Scientist: The target is the biotin carboxyl carrier protein of acetyl-CoA carboxylase from Hyphomicrobiales, possibly one domain of it.

Target sequence: MTTKKVDTTKHTGISTEIIRDLAEILNDTNLTNIELEQGGLRICVSRQHVPALPEHTIHVPVSPPTIATPSSSVTAAPKKEEKSENAVTSPMVGTAYLAPAPGAQSFVQVGQTVSEGQTLLIIEAMKTMNHIASPRSGVVTAVFVKDGQPVEFGEPLVVVE

Starting minibinder: SRMKRIIRKIEKFAQEIKEQYYNPPYLYMIALENMIEIAEDFMNGEISKKEAIQMLKNNREVLKIMAQYAGPEIAKRTIKLLDELMEIIENN

Here is the predicted structure of the unmutated complex.
């Protein structure tokens, strides 16, 4: 079934069958997101536990920022989101990838034990791919980047503790 | 020429992957595109033989890593094409 395509959705008249096929593929694989783009039409199907409201997927130009802040002087403020001395940083400017394909198993996941030298992610730069290896054995406690995310020199990528 | 022929083989394989998968394995697609760009830059004199070979060796190492996670058959074919390209460059 998946080896042949029906060319019935060139324009805005998208068949619901194609949407069902995408959802079925998403359910049959470990994918969390499928995107299809054809002729200026983009279809994105996502499997998330949030109620996928249009507000989250539309990126309205007018953000509703207002409900700021309250006083939070009630509790001791932890400042741990700052710098992690166990963070593995990018040695170069490029684009980070956590898996070789959409929906494939990532090279690492939060909670995974890794060995020194184990590949954490790939950075593509200057027509080459470069693997980023863990500098130590430990547990991955955080991943700060997403597939296709541009990164800068020194940008924290992954924490291994 | 042999260089143009290997570039066409790489392009054909990339097209086969695009046609067979709803979600093409993007790192393999990037690797194939990188191989084409390296070959073209070498043909145009924009990079040296030494630079081209080193860039291909780096991509080869990453392809072997990627195969452990997804697409081992795609990796095998990609590496075969990469090795063929590298040989053509070395013999120029």
């Amino acid at each position: 079934m998946t080896t042949k395509k029906v060319d019935t959705t060139k324009h805005t008249g998208i068949s619901t069958e194609i949407i069902r096929d995408l959802a079925e593929i998403l359910n049959d694989t470990n994918l969390t997101n499928i995107e299809l783009e054809q002729g200026g039409l983009r279809i994105c199907v996502s499997r998330q536990h949030v109620p996928a409201l249009p507000e989250h997927t539309i990126h309205v130009p007018v953000s509703p920022p207002t409900i700021a802040t309250p006083s939070s002087s009630v509790t001791a403020a932890p400042k741990k989101e700052e710098k992690s001395e166990n963070a593995v940083t990018s040695p170069m400017v490029g684009t980070a990838y956590l898996a070789p394909a959409p929906g494939a198993q990532s090279f690492v996941q939060v909670g995974q034990t890794v060995s020194e030298g184990q590949t954490l992610l790939i950075i593509e730069a200057m027509k080459t791919m470069n693997h980023i290896a863990s500098p130590r054995s430990g547990v991955v406690t955080a991943v700060f980047v997403k597939d296709g995310q541009p990164v800068e020199f020194g940008e924290p990528l992954v924490v291994v503790e | 020429s042999r260089m143009k022929r290997i570039i066409r083989k790489i392009e054909k394989f990339a097209q086969e992957i695009k046609e067979q998968y709803y979600n093409p394995p993007y790192l393999y697609m990037i690797a194939l595109e990188n191989m084409i760009e390296i070959a073209e830059d070498f043909m145009n004199g924009e990079i040296s033989k030494k630079e081209a070979i080193q860039m291909l060796k780096n991509n080869r190492e990453v392809l072997k890593i990627m195969a452990q996670y997804a697409g081992p058959e795609i990796a095998k074919r990609t590496i075969k094409l990469l090795d063929e390209l590298m040989e053509i460059i070395e013999n120029n």

Every structure and binding outcome here comes from prediction, with nothing measured.

What does the binder swap N34Y do?

Colleague: It is predicted to be beneficial. On helix 2, Asn34 touches target Lys127 and hydrogen-bonds to its backbone. Tyr34 instead bonds to target Glu124 and lies against Glu124, Lys127 and Thr128. The larger ring probably covers this patch better, though the binder also shifts. This variant becomes the reference, the design that further swaps build on and are compared with.

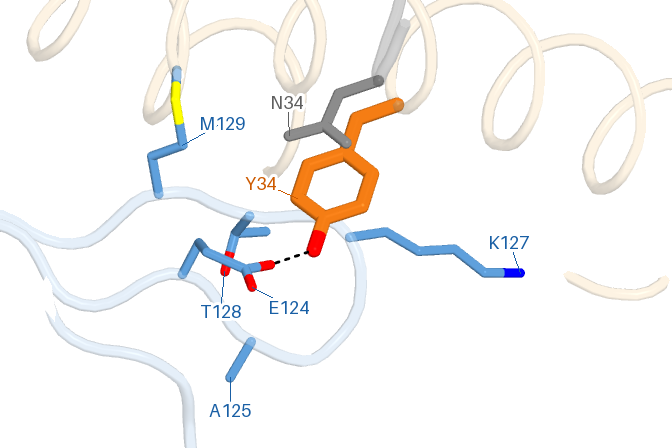
N34Y, with the old side chain gray, the new one orange, and target Glu124, Lys127 and Thr128 among the blue residues. In every panel, a dashed line is a polar contact in that particular model; a bond that most other predictions lack is treated as absent in the text.

Scientist: How about L27F/Y28F/I38D/N59A?

Colleague: A large predicted loss, with no reliable placement of the binder. On helix 2, Leu27 normally nestles against target Tyr97, Pro100 and Ile122, while binder Tyr28 and Ile38 are marginal contacts. Asn59, on helix 3, bonds to the target backbone at Lys127 and Met129. Crowding at 27 or losing those bonds could hurt, but the four effects can't be separated.

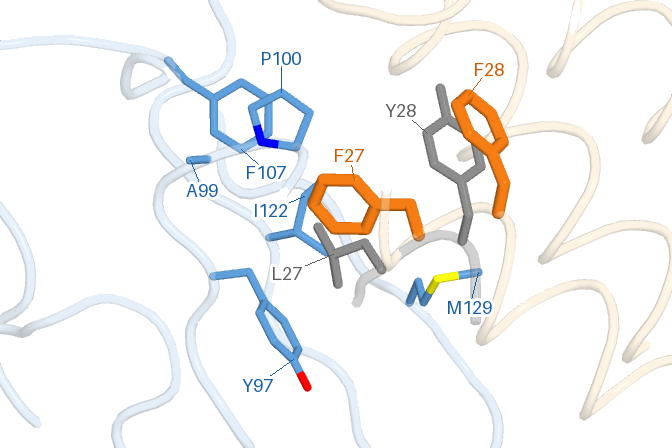
L27F and Y28F near target Tyr97, Pro100 and Ile122.

Scientist: And Y26K?

Colleague: The modelled interaction gets weaker. Tyr26, on helix 2, lies along target Tyr97 and the loop from Ala99 to Pro102, hydrogen-bonding to the Ala99 backbone and to Asp147. Lysine keeps only the Tyr97 contact. Even with an aspartate nearby, a flexible, positive side chain seems a poor substitute for the ring and hydroxyl.

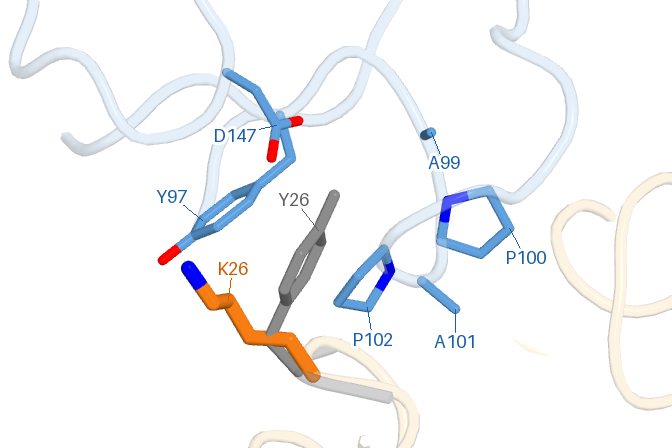
Y26K beside target Tyr97, Ala99 to Pro102, and Asp147.

Scientist: What happens with Y69G/A70R?

Colleague: It is predicted to be strongly deleterious. Tyr69, on helix 3, rests against target Pro100 and Phe107, and glycine gives up both. In the following loop, Arg70 reaches target Ala104, which alanine only grazes, but binder Met66 loses target Ile122. The missing ring is a plausible cause, though the arginine may contribute.

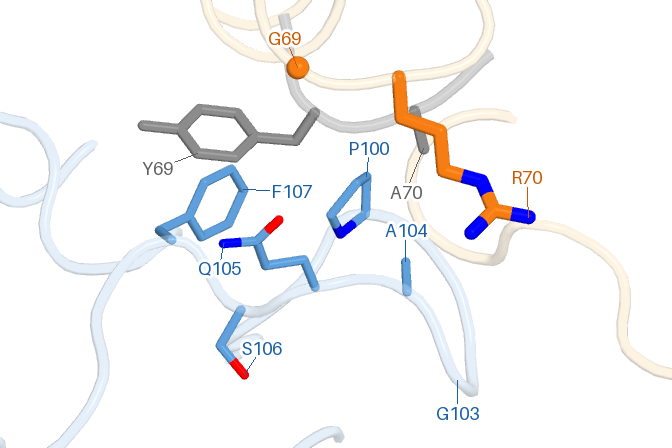
Y69G/A70R with target Pro100, Ala104 and Phe107.

Scientist: What about N23E/Y69F?

Colleague: A predicted gain, and the new reference. Binder loop residue 23 touches target Pro102 either way. Phe69 keeps target Pro100 and Phe107 and adds Gln105 and Ser106, so the ring may settle better without its hydroxyl. Binder Tyr26 and Ile30 also gain contact with target Asp147 and Glu124, respectively. Neither swap can take the credit alone.

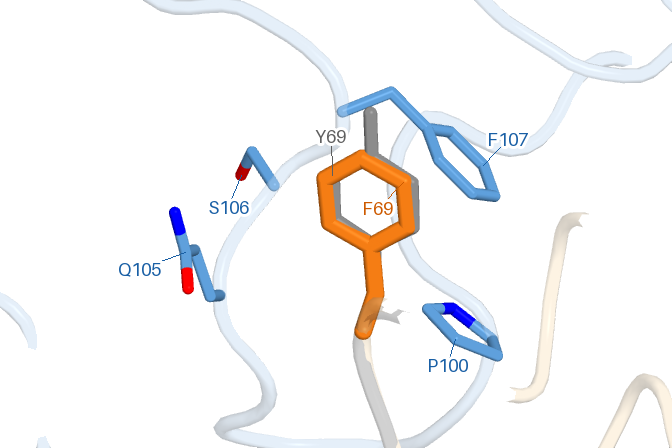
Y69F by target Pro100, Gln105, Ser106 and Phe107, with the old binder overlaid on the new pose.

Scientist: How does N59G fare?

Colleague: It is predicted to be deleterious. Glycine loses asparagine's hydrogen bonds to the target backbone at Lys127 and Met129, and its contacts with Thr128 and Met129. This single swap suggests that the amide helps anchor the binder, though glycine may also loosen helix 3.

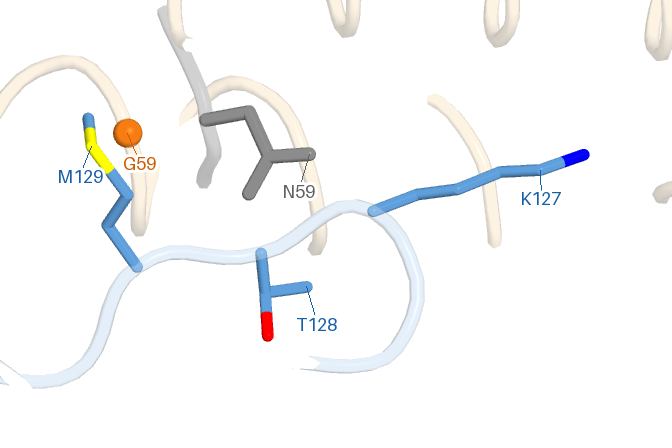
N59G opposite target Lys127, Thr128 and Met129.

Scientist: And E23L/L27F/F69Y/A70L?

Colleague: The modelled interaction gets much weaker, and the pose is too uncertain to read new contacts. In the reference, binder Glu23 meets target Pro102, and the other three positions meet Pro100. Both variants with L27F fare badly, hinting that phenylalanine is too bulky there, but neither isolates it.

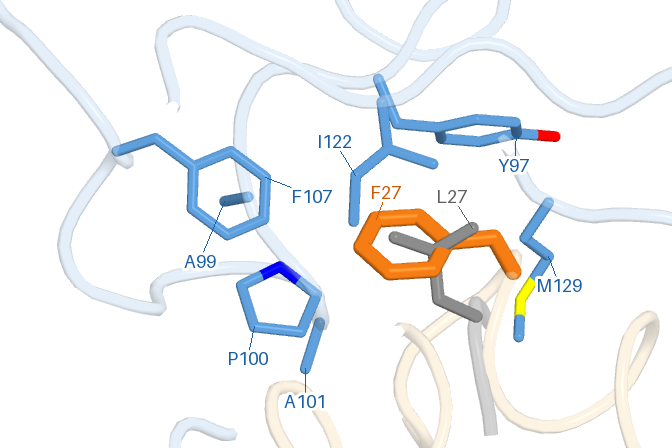
L27F overlaid on the earlier pose, near target Tyr97, Pro100 and Ile122.

Scientist: What comes of Q20R/Y21F/Y26F/V62F?

Colleague: A large predicted loss, again without a dependable pose. Gln20 on helix 1 and Tyr21 in the next loop have no lasting target contact to lose. Phe26 lacks the hydroxyl that tyrosine offers target Asp147, and Phe62 might crowd the spot where Val62, on helix 3, meets target Ile122 and Met129. Both explanations are tentative.

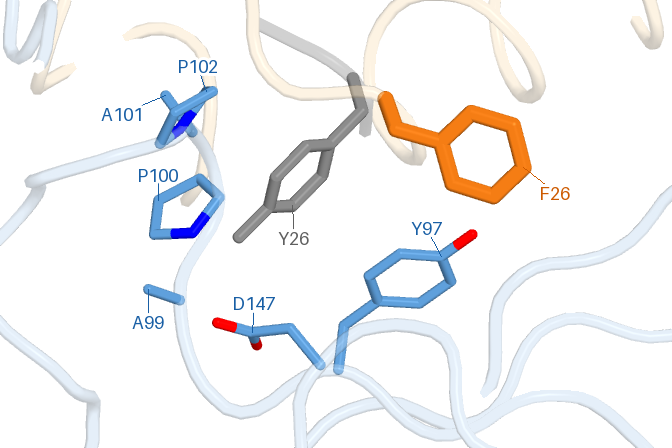
Y26F overlaid on the earlier pose, with target Tyr97, Ala99 to Pro102, and Asp147.

Scientist: What does A31I do?

Colleague: It weakens the modelled interaction. Both side chains touch target Met129 from helix 2. With isoleucine, binder Leu27 and Ile30 also reach Met129, but binder Pro25 loses target Ala101, and Tyr26 loses its bond to that residue's backbone. The extra bulk may nudge the helix off the target's proline-containing loop.

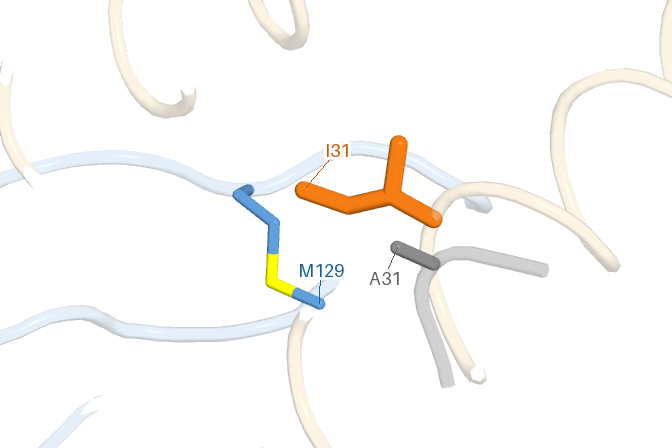
A31I next to target Met129.

Scientist: And M86K?

Colleague: It is predicted to be neutral. Neither methionine nor lysine engages the target from this spot on helix 4, and the reference keeps Met86.

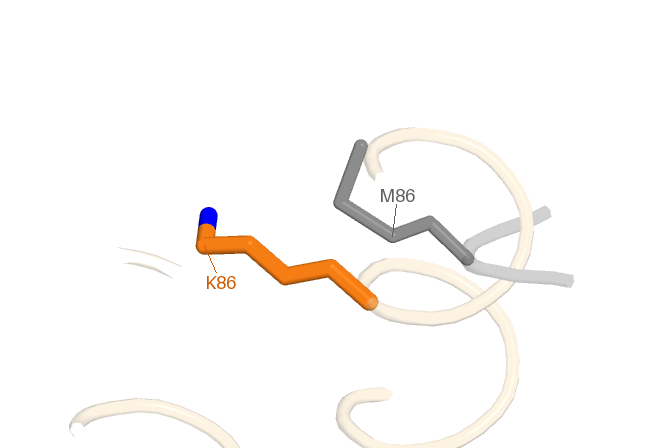
M86K, with no target residue close enough to draw.

Scientist: How about E23I/D41Q?

Colleague: That pair is predicted to be strongly deleterious. Ile23 still touches target Pro102. On helix 2, however, Asp41 forms a salt bridge with target Lys127, which uncharged Gln41 only brushes. Losing the charge pair is the likelier explanation, although a hydrophobic residue in the binder's loop may also cost something.

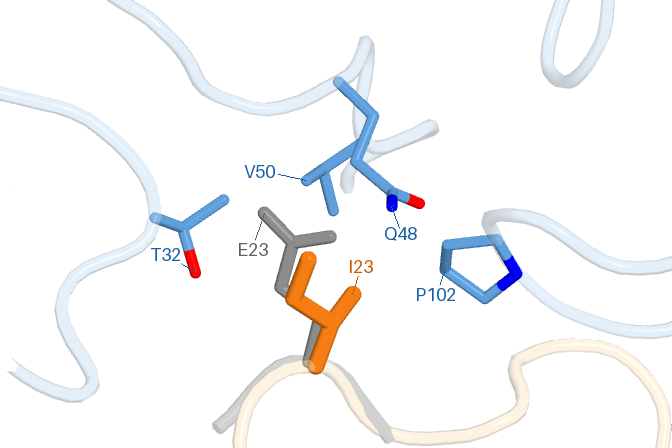
E23I with target Thr32, Gln48, Val50 and Pro102, the old binder overlaid on the new pose.

Scientist: What about Q68E?

Colleague: The modelled interaction is essentially unchanged. Position 68 is on helix 3 beside Phe69, but neither glutamine nor glutamate holds a target contact, so the new charge seems to have no partner there. The swap isn't kept.

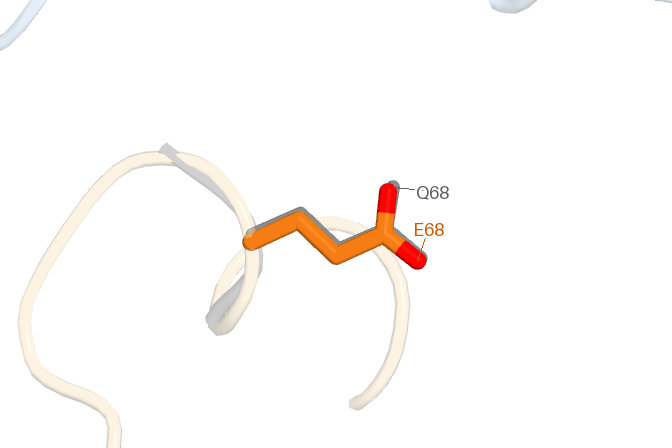
Q68E, with no target residue in drawing range.

Scientist: And K12R/K18R/N58M/G71H?

Colleague: The modelled interaction gets stronger, and all four swaps enter the reference. Positions 12 and 18 on helix 1 stay clear of the target, and loop residue His71 just skims target Ala101. On helix 3, Met58 trades asparagine's bond to the target Met129 backbone for contact with Thr128. That packing may help, but binder Leu63 and Met66 lose contacts, so the interface doesn't clearly explain the gain.

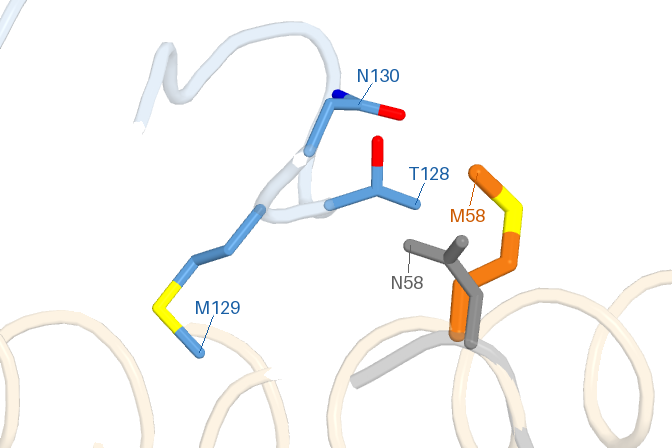
N58M beside target Thr128, Met129 and Asn130.

Scientist: How does Q20A compare?

Colleague: There is no real predicted gain or loss. Neither residue makes a consistent target contact from helix 1. Binder Ala70 picks up target Pro100 to no evident effect, and Gln20 stays.

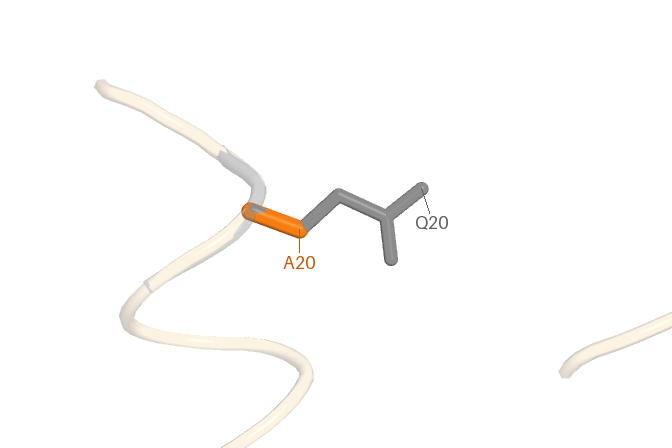
Q20A, with the old binder overlaid on the new pose and no target residue near enough to show.

Scientist: What happens with E23N/N59H/F69Y/I79M?

Colleague: A predicted loss. His59 keeps the backbone bond to target Lys127 but drops the one to Met129, and Tyr69 lacks phenylalanine's contact with target Ser106. Asn23 still meets target Pro102, and position 79 on helix 4 remains outside the interface. The variant also undoes the earlier beneficial pair, so histidine can't be singled out.

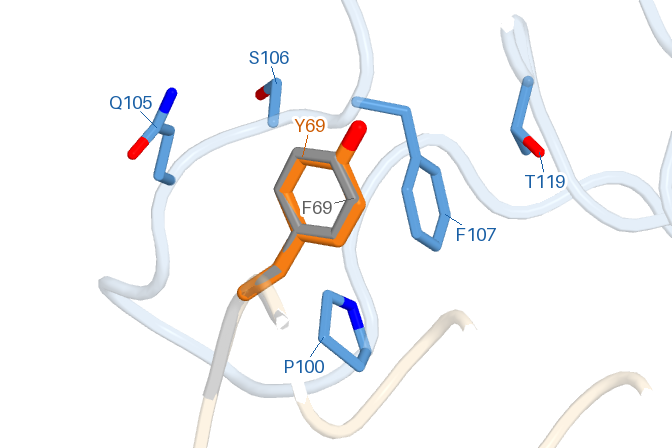
F69Y near target Pro100, Gln105, Ser106 and Phe107, with the old binder overlaid on the new pose.

Scientist: And F13Y/A31G?

Colleague: It is predicted to be neutral, so the reference stands. Position 13 on helix 1 stays off the target. Gly31 keeps only a trace of alanine's contact with target Met129, while binder Leu63 gains contact there. Position 31 seems to tolerate shrinking better than growing.

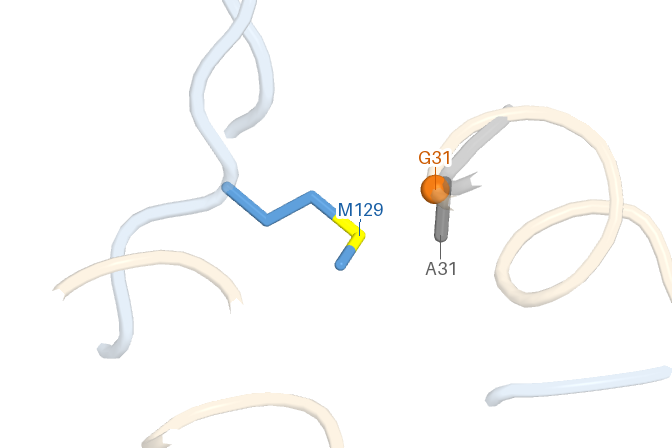
A31G next to target Met129.

Scientist: What about A31G/M55Q/M58G/I65F?

Colleague: The modelled interaction gets weaker. On helix 3, Gln55 keeps target Thr128 but loses Lys127, and Gly58 gives up Thr128. Both new glycines scarcely reach target Met129, and binder Met66 loses it. Phe65 adds target Ile122 to isoleucine's contacts with Phe107, Thr119 and His131. Thinner packing around target Lys127 to Met129 may outweigh that addition.

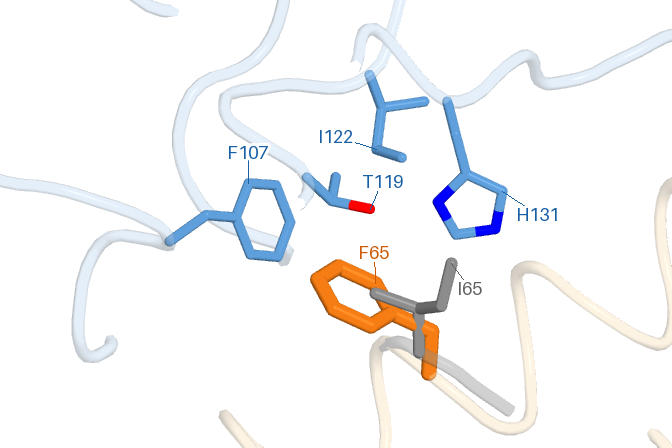
I65F among target Phe107, Thr119, Ile122 and His131.

Scientist: Which design comes out best overall?

Colleague: The one carrying K12R/K18R/N23E/N34Y/N58M/Y69F/G71H, a large predicted gain over the start with a confidently modelled interface.

Final sequence: SRMKRIIRKIERFAQEIREQYYEPPYLYMIALEYMIEIAEDFMNGEISKKEAIQMLKMNREVLKIMAQFAHPEIAKRTIKLLDELMEIIENN

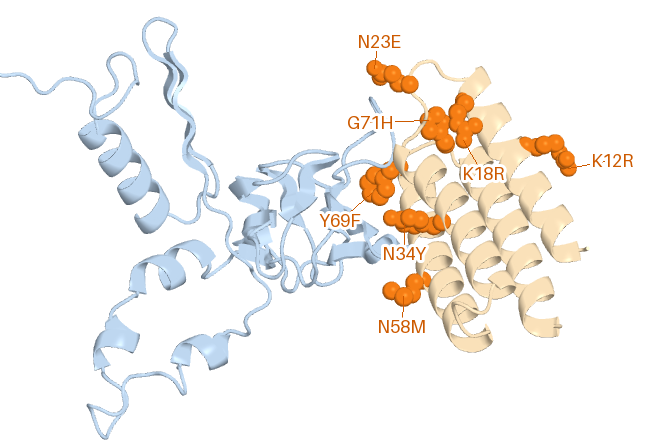
The final complex, with the target pale blue, the binder pale orange, and side chains that differ from the start as orange spheres.

Scientist: So what does this target want from a binder?

Colleague: The predictions favor covering two target patches with helices 2 and 3. Around target Tyr97, Pro100 and Phe107, they favor rings and nonpolar side chains: binder Tyr26, which also hydrogen-bonds to target Asp147, a leucine at 27, and an aromatic at 69, probably phenylalanine.

From target Glu124 to Met129, they favor well-placed polar groups: binder Tyr34 bonding to Glu124, Asn59 bonding to the target backbone, and Asp41 pairing with Lys127. Binder Met55, Met58, Val62 and Met66 supply nonpolar packing alongside, and position 31 does best small. Single swaps support the preferences at 26, 31, 34 and 59, while the rest are inferred from contacts and combined swaps.

The predictions argue against lysine at 26, isoleucine's bulk at 31 and stripping the amide from 59. Less certainly, they disfavor phenylalanine at 27 or 62, neutralizing 41 and removing the ring at 69.